Client: The target is a Pseudomonas VRR-NUC domain-containing protein: MGVNFIPSEHDEQCALIQWFDLQYPALKERLAAVPNAGKMPAHVGRKMNLEGRRKGYPDLQLLIPHNGYHGLIVEMKRVKGGKIEPEQLEWLEWFAAMGYRAVVCKGFEAAKLVIVEYLDGFSFNKNHKV

The starting antibody Fv is: VH: EVKLLESGPGLVQPSQTLSLTCTVSGFSLTKYGVSWVRQPPGKGLEWIAAIYYSGRTEYNSALKSRLSINRDTSKSQVFLKMNSLQTEDTAIYFCTRITPLTIFDYWGPGTMVTVSS VL: DIQMTQSPPSLSASLGDKVTITCQASQDIDIWLAWYQQKPGKAPRQLIRYVEYRSLGTPSRFSGSGSGRDFSFSISNVASEDIASYYCLQDDEGFTFGAGTKLEIK

Predicted complex (target, then binder):
Amino acid sequence: MGVNFIPSEHDEQCALIQWFDLQYPALKERLAAVPNAGKMPAHVGRKMNLEGRRKGYPDLQLLIPHNGYHGLIVEMKRVKGGKIEPEQLEWLEWFAAMGYRAVVCKGFEAAKLVIVEYLDGFSFNKNHKV
Amino acid sequence: EVKLLESGPGLVQPSQTLSLTCTVSGFSLTKYGVSWVRQPPGKGLEWIAAIYYSGRTEYNSALKSRLSINRDTSKSQVFLKMNSLQTEDTAIYFCTRITPLTIFDYWGPGTMVTVSS
Amino acid sequence: DIQMTQSPPSLSASLGDKVTITCQASQDIDIWLAWYQQKPGKAPRQLIRYVEYRSLGTPSRFSGSGSGRDFSFSISNVASEDIASYYCLQDDEGFTFGAGTKLEIK
């Protein structure tokens, strides 16, 4: 994969994951991707669907309760040329109805701001005692 | 049931400061933002300012120097101040709820503000 | 700042007509566009978001299309309850409404 003039959705998501782990070392790996997309042989795709892959399921989840939300759900799109599929919007609306903060982010910078905003005032020790 | 209700002075003089309140019910200001949109009589809609669920604010750049938006989440109120009023600030002022997926989904009925000597 | 140029400023239609309203953004706003309806004396109501997705309760005769800088909104089979002003809204950077289009039934 070469350097893109306009980053792909994949490139933006990779940058976001790397940034998150560095910015929030106490929460490293807690921003998690759900592998729902990508080119694959048809038989692998059918196997994943049988195992519970859902069309349009959001790209990223941060399942840390804060500010009255159960977690943050993010659909990543490119800065330019991104599309929102009907199934993606339906999932985001479902999560919003279920008490999650659900957003569509156009690229790394938008997603970064959304995460920083979501985690404002969050304290790991205060919010995660078992 | 989600509701928003604007209140304000009705009539103000030029050069004075406008103070508007949006009182909300059926949702928490810690979960949803609120925006102000105005409409001069017989004219179109103009976005003014927003305060988001986190307390972050955003302003229309043309008006920013005269604007302040604040909130009291415990009273379920959002406040708009606009300094240095002029007659062209005469408008209906709406408050509306902000969501990430729908943007402005619920609106108040609006309150008329007349700026006149 | 993003400007939204909406046209026409007004139009008159017969019942059952198809009408089209356009908005042009001063820069590429991708898909970050919604359409609002405002009936006389009422607050606005969102009809369409993300260019083409009808909001809850929006009749199927309302549609949107476009991308980048150029967007269209259409009402097929115009009905008397469609008498209203219509506005596009960009939410890419801040919020900017188009100037509006007043629809009347002749």

How does it sit?

Consultant: All structures and binding outcomes here are computed, not measured. H: and L: mark the antibody's heavy and light chains, numbered sequentially; unprefixed residues are the target's.

The heavy loops cover Tyr69, the Arg101–Val103 strand and neighbouring helices. The light chain meets Ile84, Pro86, Leu89 and Val104. Salt bridges reach Lys80, Glu93, Lys106 and Glu117.

Client: For the first trial, assess whether H:p.Thr30Lys, H:p.Lys31Gln and H:p.Tyr53Arg damage binding.

Consultant: They do; predicted binding suffers badly, and no reliable pose emerges. In the starting design, CDR-H1's H:Thr30 grazes Asn67 and H:Lys31 hydrogen-bonds through its backbone to Tyr69 and Arg101. CDR-H2's H:Tyr53 packs against Tyr69, Arg101 and Glu117. Arginine there might repel Arg101, but the edits cannot be separated.

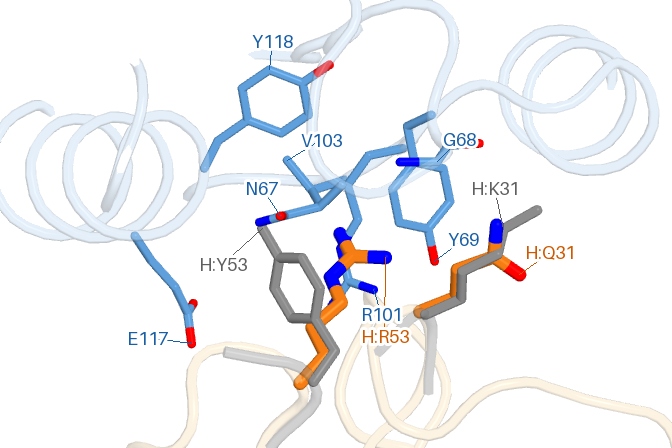
H:p.Tyr53Arg and H:p.Lys31Gln on the earlier pose near Tyr69, Arg101 and Glu117, with old side chains gray, new ones orange and target residues blue. The close-ups each come from a single predicted structure, whose polar contacts are dashed; the text follows the consensus of the predictions, so the two can differ.

Client: Does a variant with H:p.Tyr53Ile, H:p.Pro100Gln and L:p.Trp32Phe bind less or more avidly?

Consultant: Much less avidly, by prediction, with no dependable placement. CDR-H3's H:Pro100 ordinarily rests on Arg101 and Val103, and CDR-L1's L:Trp32 on Val104 and Lys106. Altering both along with H:Tyr53 may disturb too much strand packing.

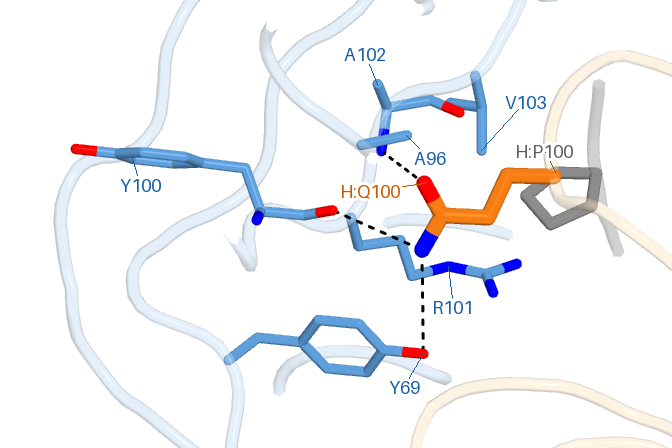
H:p.Pro100Gln beside Arg101, Ala102 and Val103.

Client: Predict the effect of L:p.Ile31Phe and L:p.Tyr53Ile on complex formation.

Consultant: It is predicted to be favoured, and this becomes the working design. In CDR-L1, L:Ile31 touches only Ile84, whereas phenylalanine also reaches Lys77 and Gly82. In CDR-L2, L:Ile53 packs on Ile84 and Leu89 but gives up tyrosine's Pro86 contact and hydrogen bond to the Ile84 backbone. L:Glu52 gains a salt bridge with Lys83. The ring's wider coverage plausibly helps, though the edits come together.

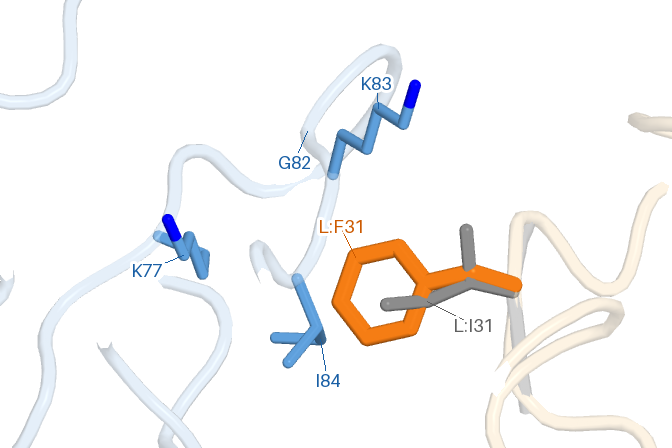
L:p.Ile31Phe among Lys77, Gly82, Lys83 and Ile84.

Client: Does L:p.Asp91Trp damage binding?

Consultant: It doesn't; predicted binding improves, and the edit is kept. Neither side chain at this CDR-L3 position steadily touches the target, so contacts don't explain the gain.

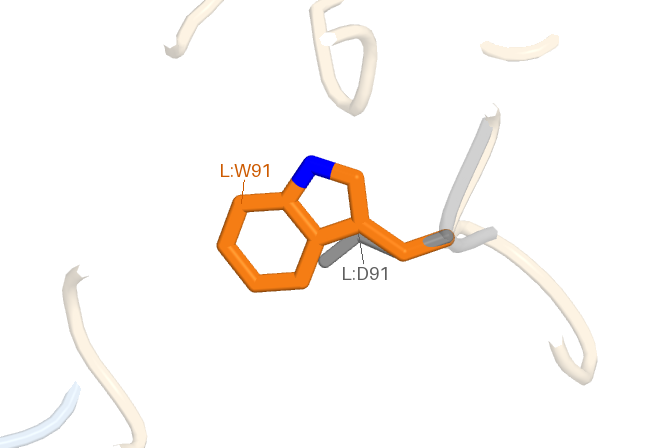
L:p.Asp91Trp, with no target residue close enough to draw.

Client: With H:p.Ser54Asp and L:p.Asp28Tyr, is binding less or more avid than in the working design?

Consultant: Far less avid, the prediction says, and the pose is uncertain. H:Ser54 in CDR-H2 hydrogen-bonds to Glu117, which aspartate could repel. L:Asp28 in CDR-L1 now lies against Lys80, bonding through its backbone, and tyrosine removes a complementary charge. Either edit could be responsible.

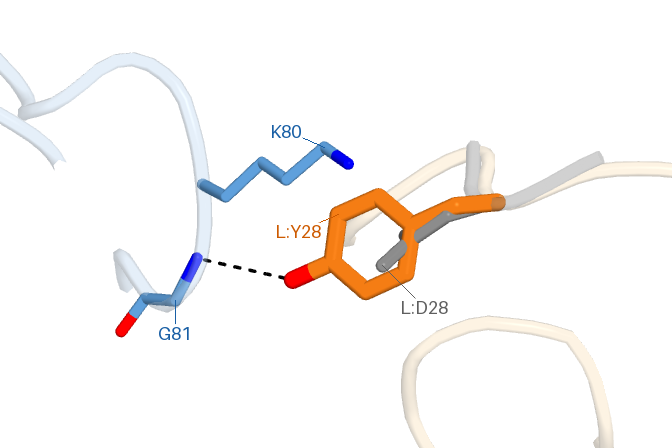
L:p.Asp28Tyr beside Lys80 and Gly81.

Client: Predict how H:p.Tyr53Val, L:p.Asp28Glu and L:p.Phe31Ile affect complex formation.

Consultant: It is predicted to be strongly disfavoured, with no trustworthy arrangement. Glutamate keeps the charge near Lys80, but two rings disappear: H:Tyr53 over Arg101, and L:Phe31, which now also reaches Val104. Shorter, branched side chains may leave gaps.

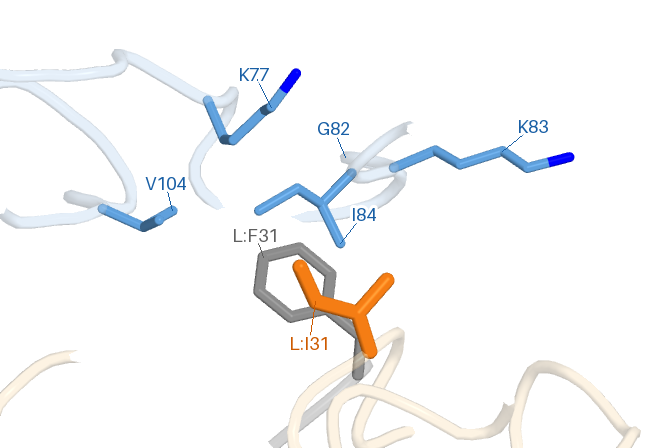
L:p.Phe31Ile near Lys77, Gly82, Ile84 and Val104.

Client: Assess whether H:p.Thr30Ala and L:p.Asp92Asn harm binding.

Consultant: They don't; predicted binding is about level, and the working design stands. Alanine loses the faint Asn67 contact. In CDR-L3, asparagine only brushes Lys106, where aspartate forms a salt bridge, and L:Asp28 loses its hydrogen bond to Lys80. These links seem dispensable in this setting.

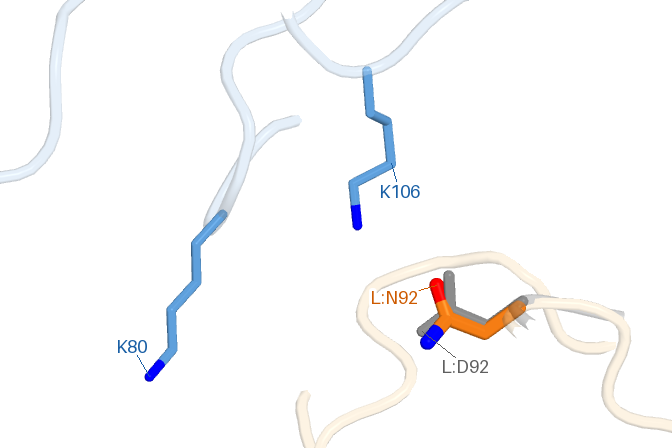
L:p.Asp92Asn near Lys80 and Lys106.

Client: Do H:p.Thr30Leu, H:p.Tyr53Leu and L:p.Trp32Val make binding less or more avid?

Consultant: More avid, by prediction, and all three carry forward. H:Leu30 packs on Asn67, which threonine only skims. H:Leu53 retains just the Arg101 contact, while L:Val32 leaves Val104 and scarcely meets Lys106. Nearby, H:Ser54 gains packing on Asp120, and H:Arg56 on Leu113 and Glu117. H:Lys31 loses a hydrogen bond to the Gly68 backbone, and L:Arg49 its packing on Leu89.

Smaller side chains may let the antibody settle differently. Evidently neither replaced ring is essential, so the earlier setbacks cannot simply be blamed on losing them.

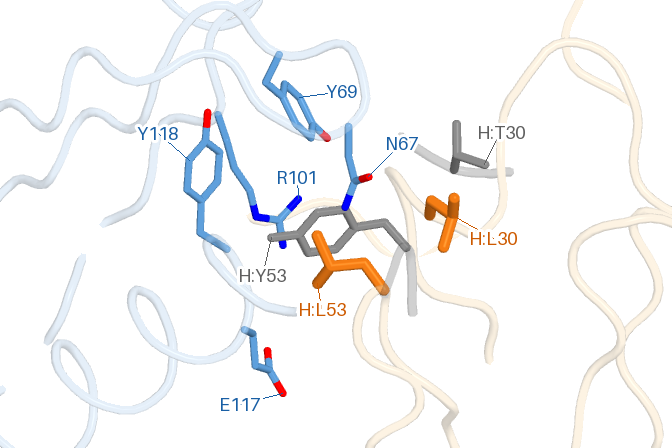
H:p.Tyr53Leu and H:p.Thr30Leu near Asn67, Tyr69, Arg101 and Glu117.

Client: What do H:p.Leu101Arg and L:p.Tyr50Phe do to complex formation?

Consultant: It is predicted to be heavily disfavoured, and no convincing pose remains. CDR-H3's H:Leu101 nestles against Leu92, Glu93 and Ala102; CDR-L2's L:Tyr50 covers Ile84 and Leu89. Putting a charge into that largely nonpolar patch seems costlier than dropping a hydroxyl, but neither edit is tried alone.

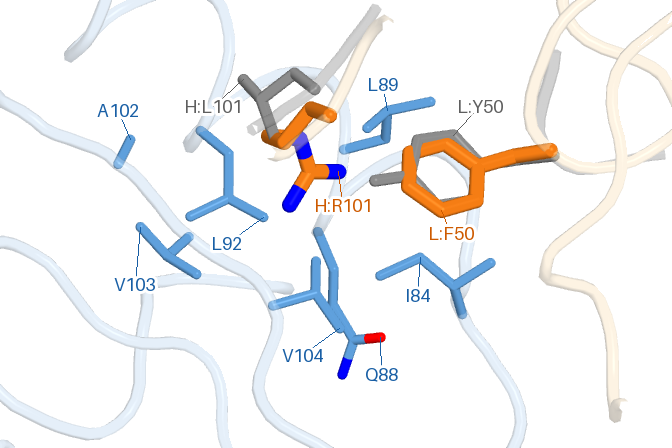
H:p.Leu101Arg and L:p.Tyr50Phe on the earlier pose near Ile84, Leu89, Leu92 and Ala102.

Client: Assess whether L:p.Phe31Met damages binding.

Consultant: It does; predicted binding suffers greatly. Phenylalanine by now spans Lys77, Gly82, Lys83, Ile84, Val104 and Lys106, while methionine holds only Lys83 and Ile84. L:Arg49 regains Leu89, but H:Ser54 loses its packing on Asp120 and H:Arg56 its packing on Glu117. This lone edit suggests that a broad, rigid ring fills the site better than a flexible chain.

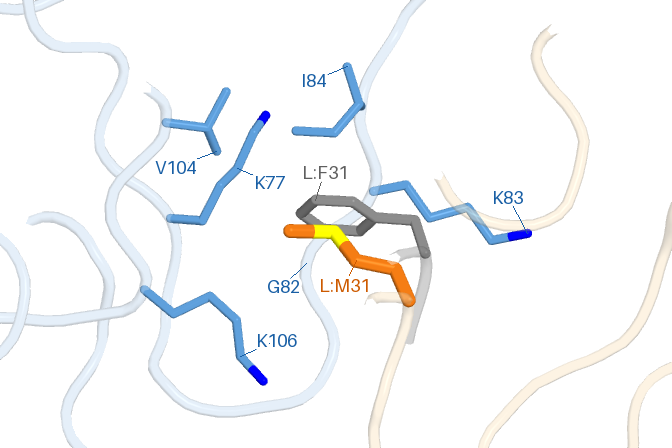
L:p.Phe31Met among Lys77, Lys83, Ile84, Val104 and Lys106.

Client: Does the H:p.Pro100Tyr variant bind less or more avidly?

Consultant: Far less avidly, as modelled, without a credible pose. Proline fits against Arg101 and Val103 and restricts the loop's backbone. Tyrosine may crowd the strand or loosen the loop.

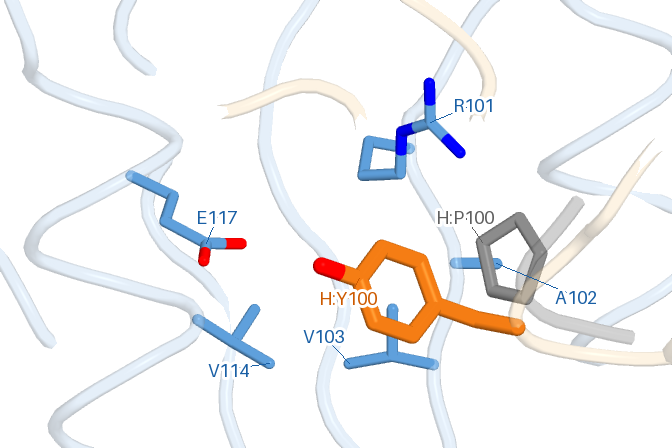
H:p.Pro100Tyr near Arg101, Val103 and Glu117.

Client: Predict the effect of H:p.Leu30Thr and H:p.Ile103Pro on complex formation.

Consultant: It is predicted to be sharply disfavoured, leaving the pose unresolved. The reversion removes the leucine packed on Asn67, although earlier designs manage with threonine. H:Ile103 has no steady target contact, but proline there might distort CDR-H3.

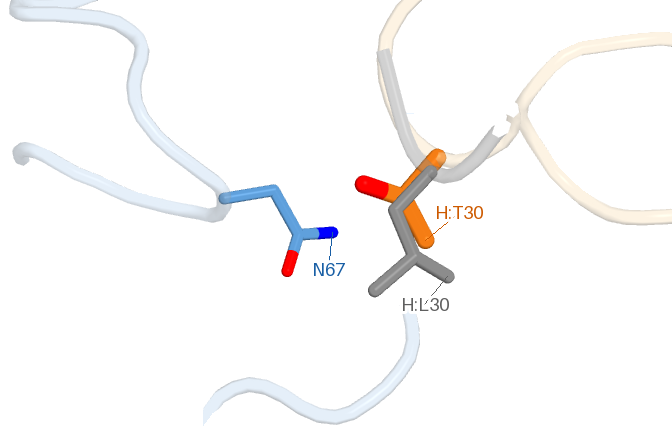
H:p.Leu30Thr on the earlier pose beside Asn67.

Client: Do H:p.Thr99Asp and L:p.Ile53Tyr damage binding?

Consultant: They don't; predicted binding improves, and both enter the working design. L:Ile53 by now touches only Leu89. The restored tyrosine adds Pro86 and hydrogen-bonds to the Ile84 backbone again. Neither H:Thr99 nor H:Asp99 in CDR-H3 steadily meets the target, so tyrosine offers the visible explanation, though an indirect contribution from aspartate is possible.

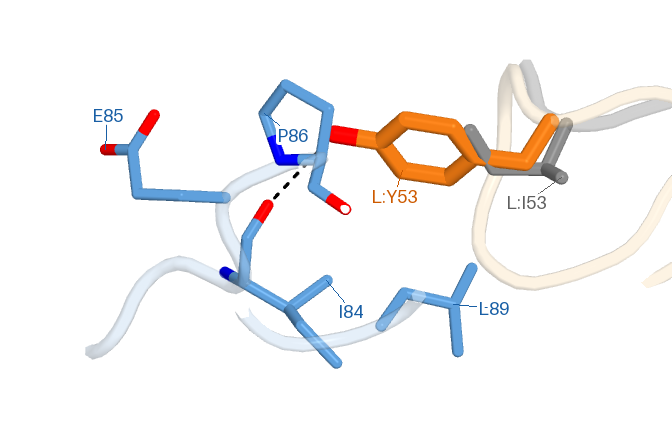
L:p.Ile53Tyr beside Ile84, Pro86 and Leu89.

Client: With H:p.Arg56His and L:p.Tyr50Gly, is binding less or more avid?

Consultant: Much less avid, by prediction, and the antibody cannot be placed reliably. CDR-H2's H:Arg56 packs on Leu113 and forms a salt bridge with Glu117; histidine is shorter and mostly neutral. Glycine strips away the ring covering Ile84 and Leu89. Both losses could matter.

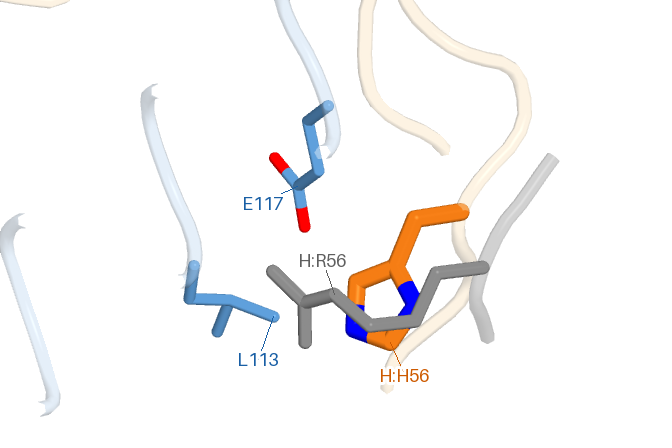
H:p.Arg56His near Leu113 and Glu117.

Client: Which design is best overall?

Consultant: The one carrying H:p.Thr30Leu, H:p.Tyr53Leu, H:p.Thr99Asp, L:p.Ile31Phe, L:p.Trp32Val and L:p.Asp91Trp. Its interface is confidently modelled, and its predicted binding is far better than the start's.

Its sequence is: VH: EVKLLESGPGLVQPSQTLSLTCTVSGFSLLKYGVSWVRQPPGKGLEWIAAIYLSGRTEYNSALKSRLSINRDTSKSQVFLKMNSLQTEDTAIYFCTRIDPLTIFDYWGPGTMVTVSS VL: DIQMTQSPPSLSASLGDKVTITCQASQDIDFVLAWYQQKPGKAPRQLIRYVEYRSLGTPSRFSGSGSGRDFSFSISNVASEDIASYYCLQWDEGFTFGAGTKLEIK

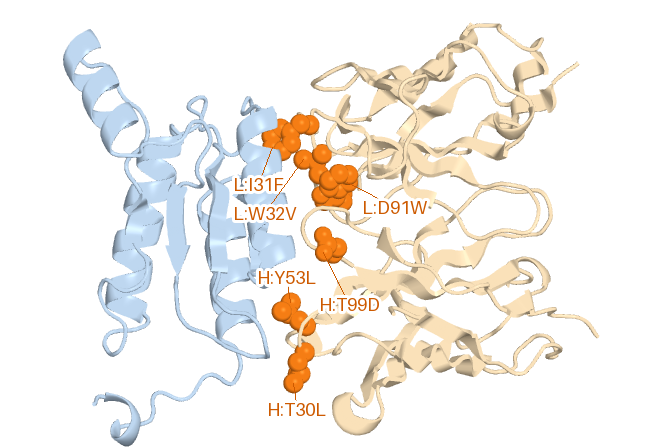
The final complex, with the target pale blue, the binder pale orange and side chains differing from the start as orange spheres.

Client: What does this target want from a binder?

Consultant: The predictions favour an aromatic ring at L:31, between the Lys77–Ile84 stretch and Val104, and compact H:Pro100 against Arg101 and Val103. Single edits support both, and also favour L:Trp91 for reasons unknown.

On evidence from combined edits, they favour tyrosines at L:50 and L:53 over Ile84 and Leu89, nonpolar H:Leu101 against Leu92, and H:Ser54 and H:Arg56 bonding to Glu117. H:Leu30, H:Leu53 and L:Val32 succeed as a set. Acidic light-chain residues complement Lys80 and Lys106, though the L:Asp92 charge appears optional.

The predictions argue against methionine at L:31 and tyrosine at H:100 and, more tentatively, against charge at H:101, an acid facing Glu117, glycine at L:50 and proline at H:103.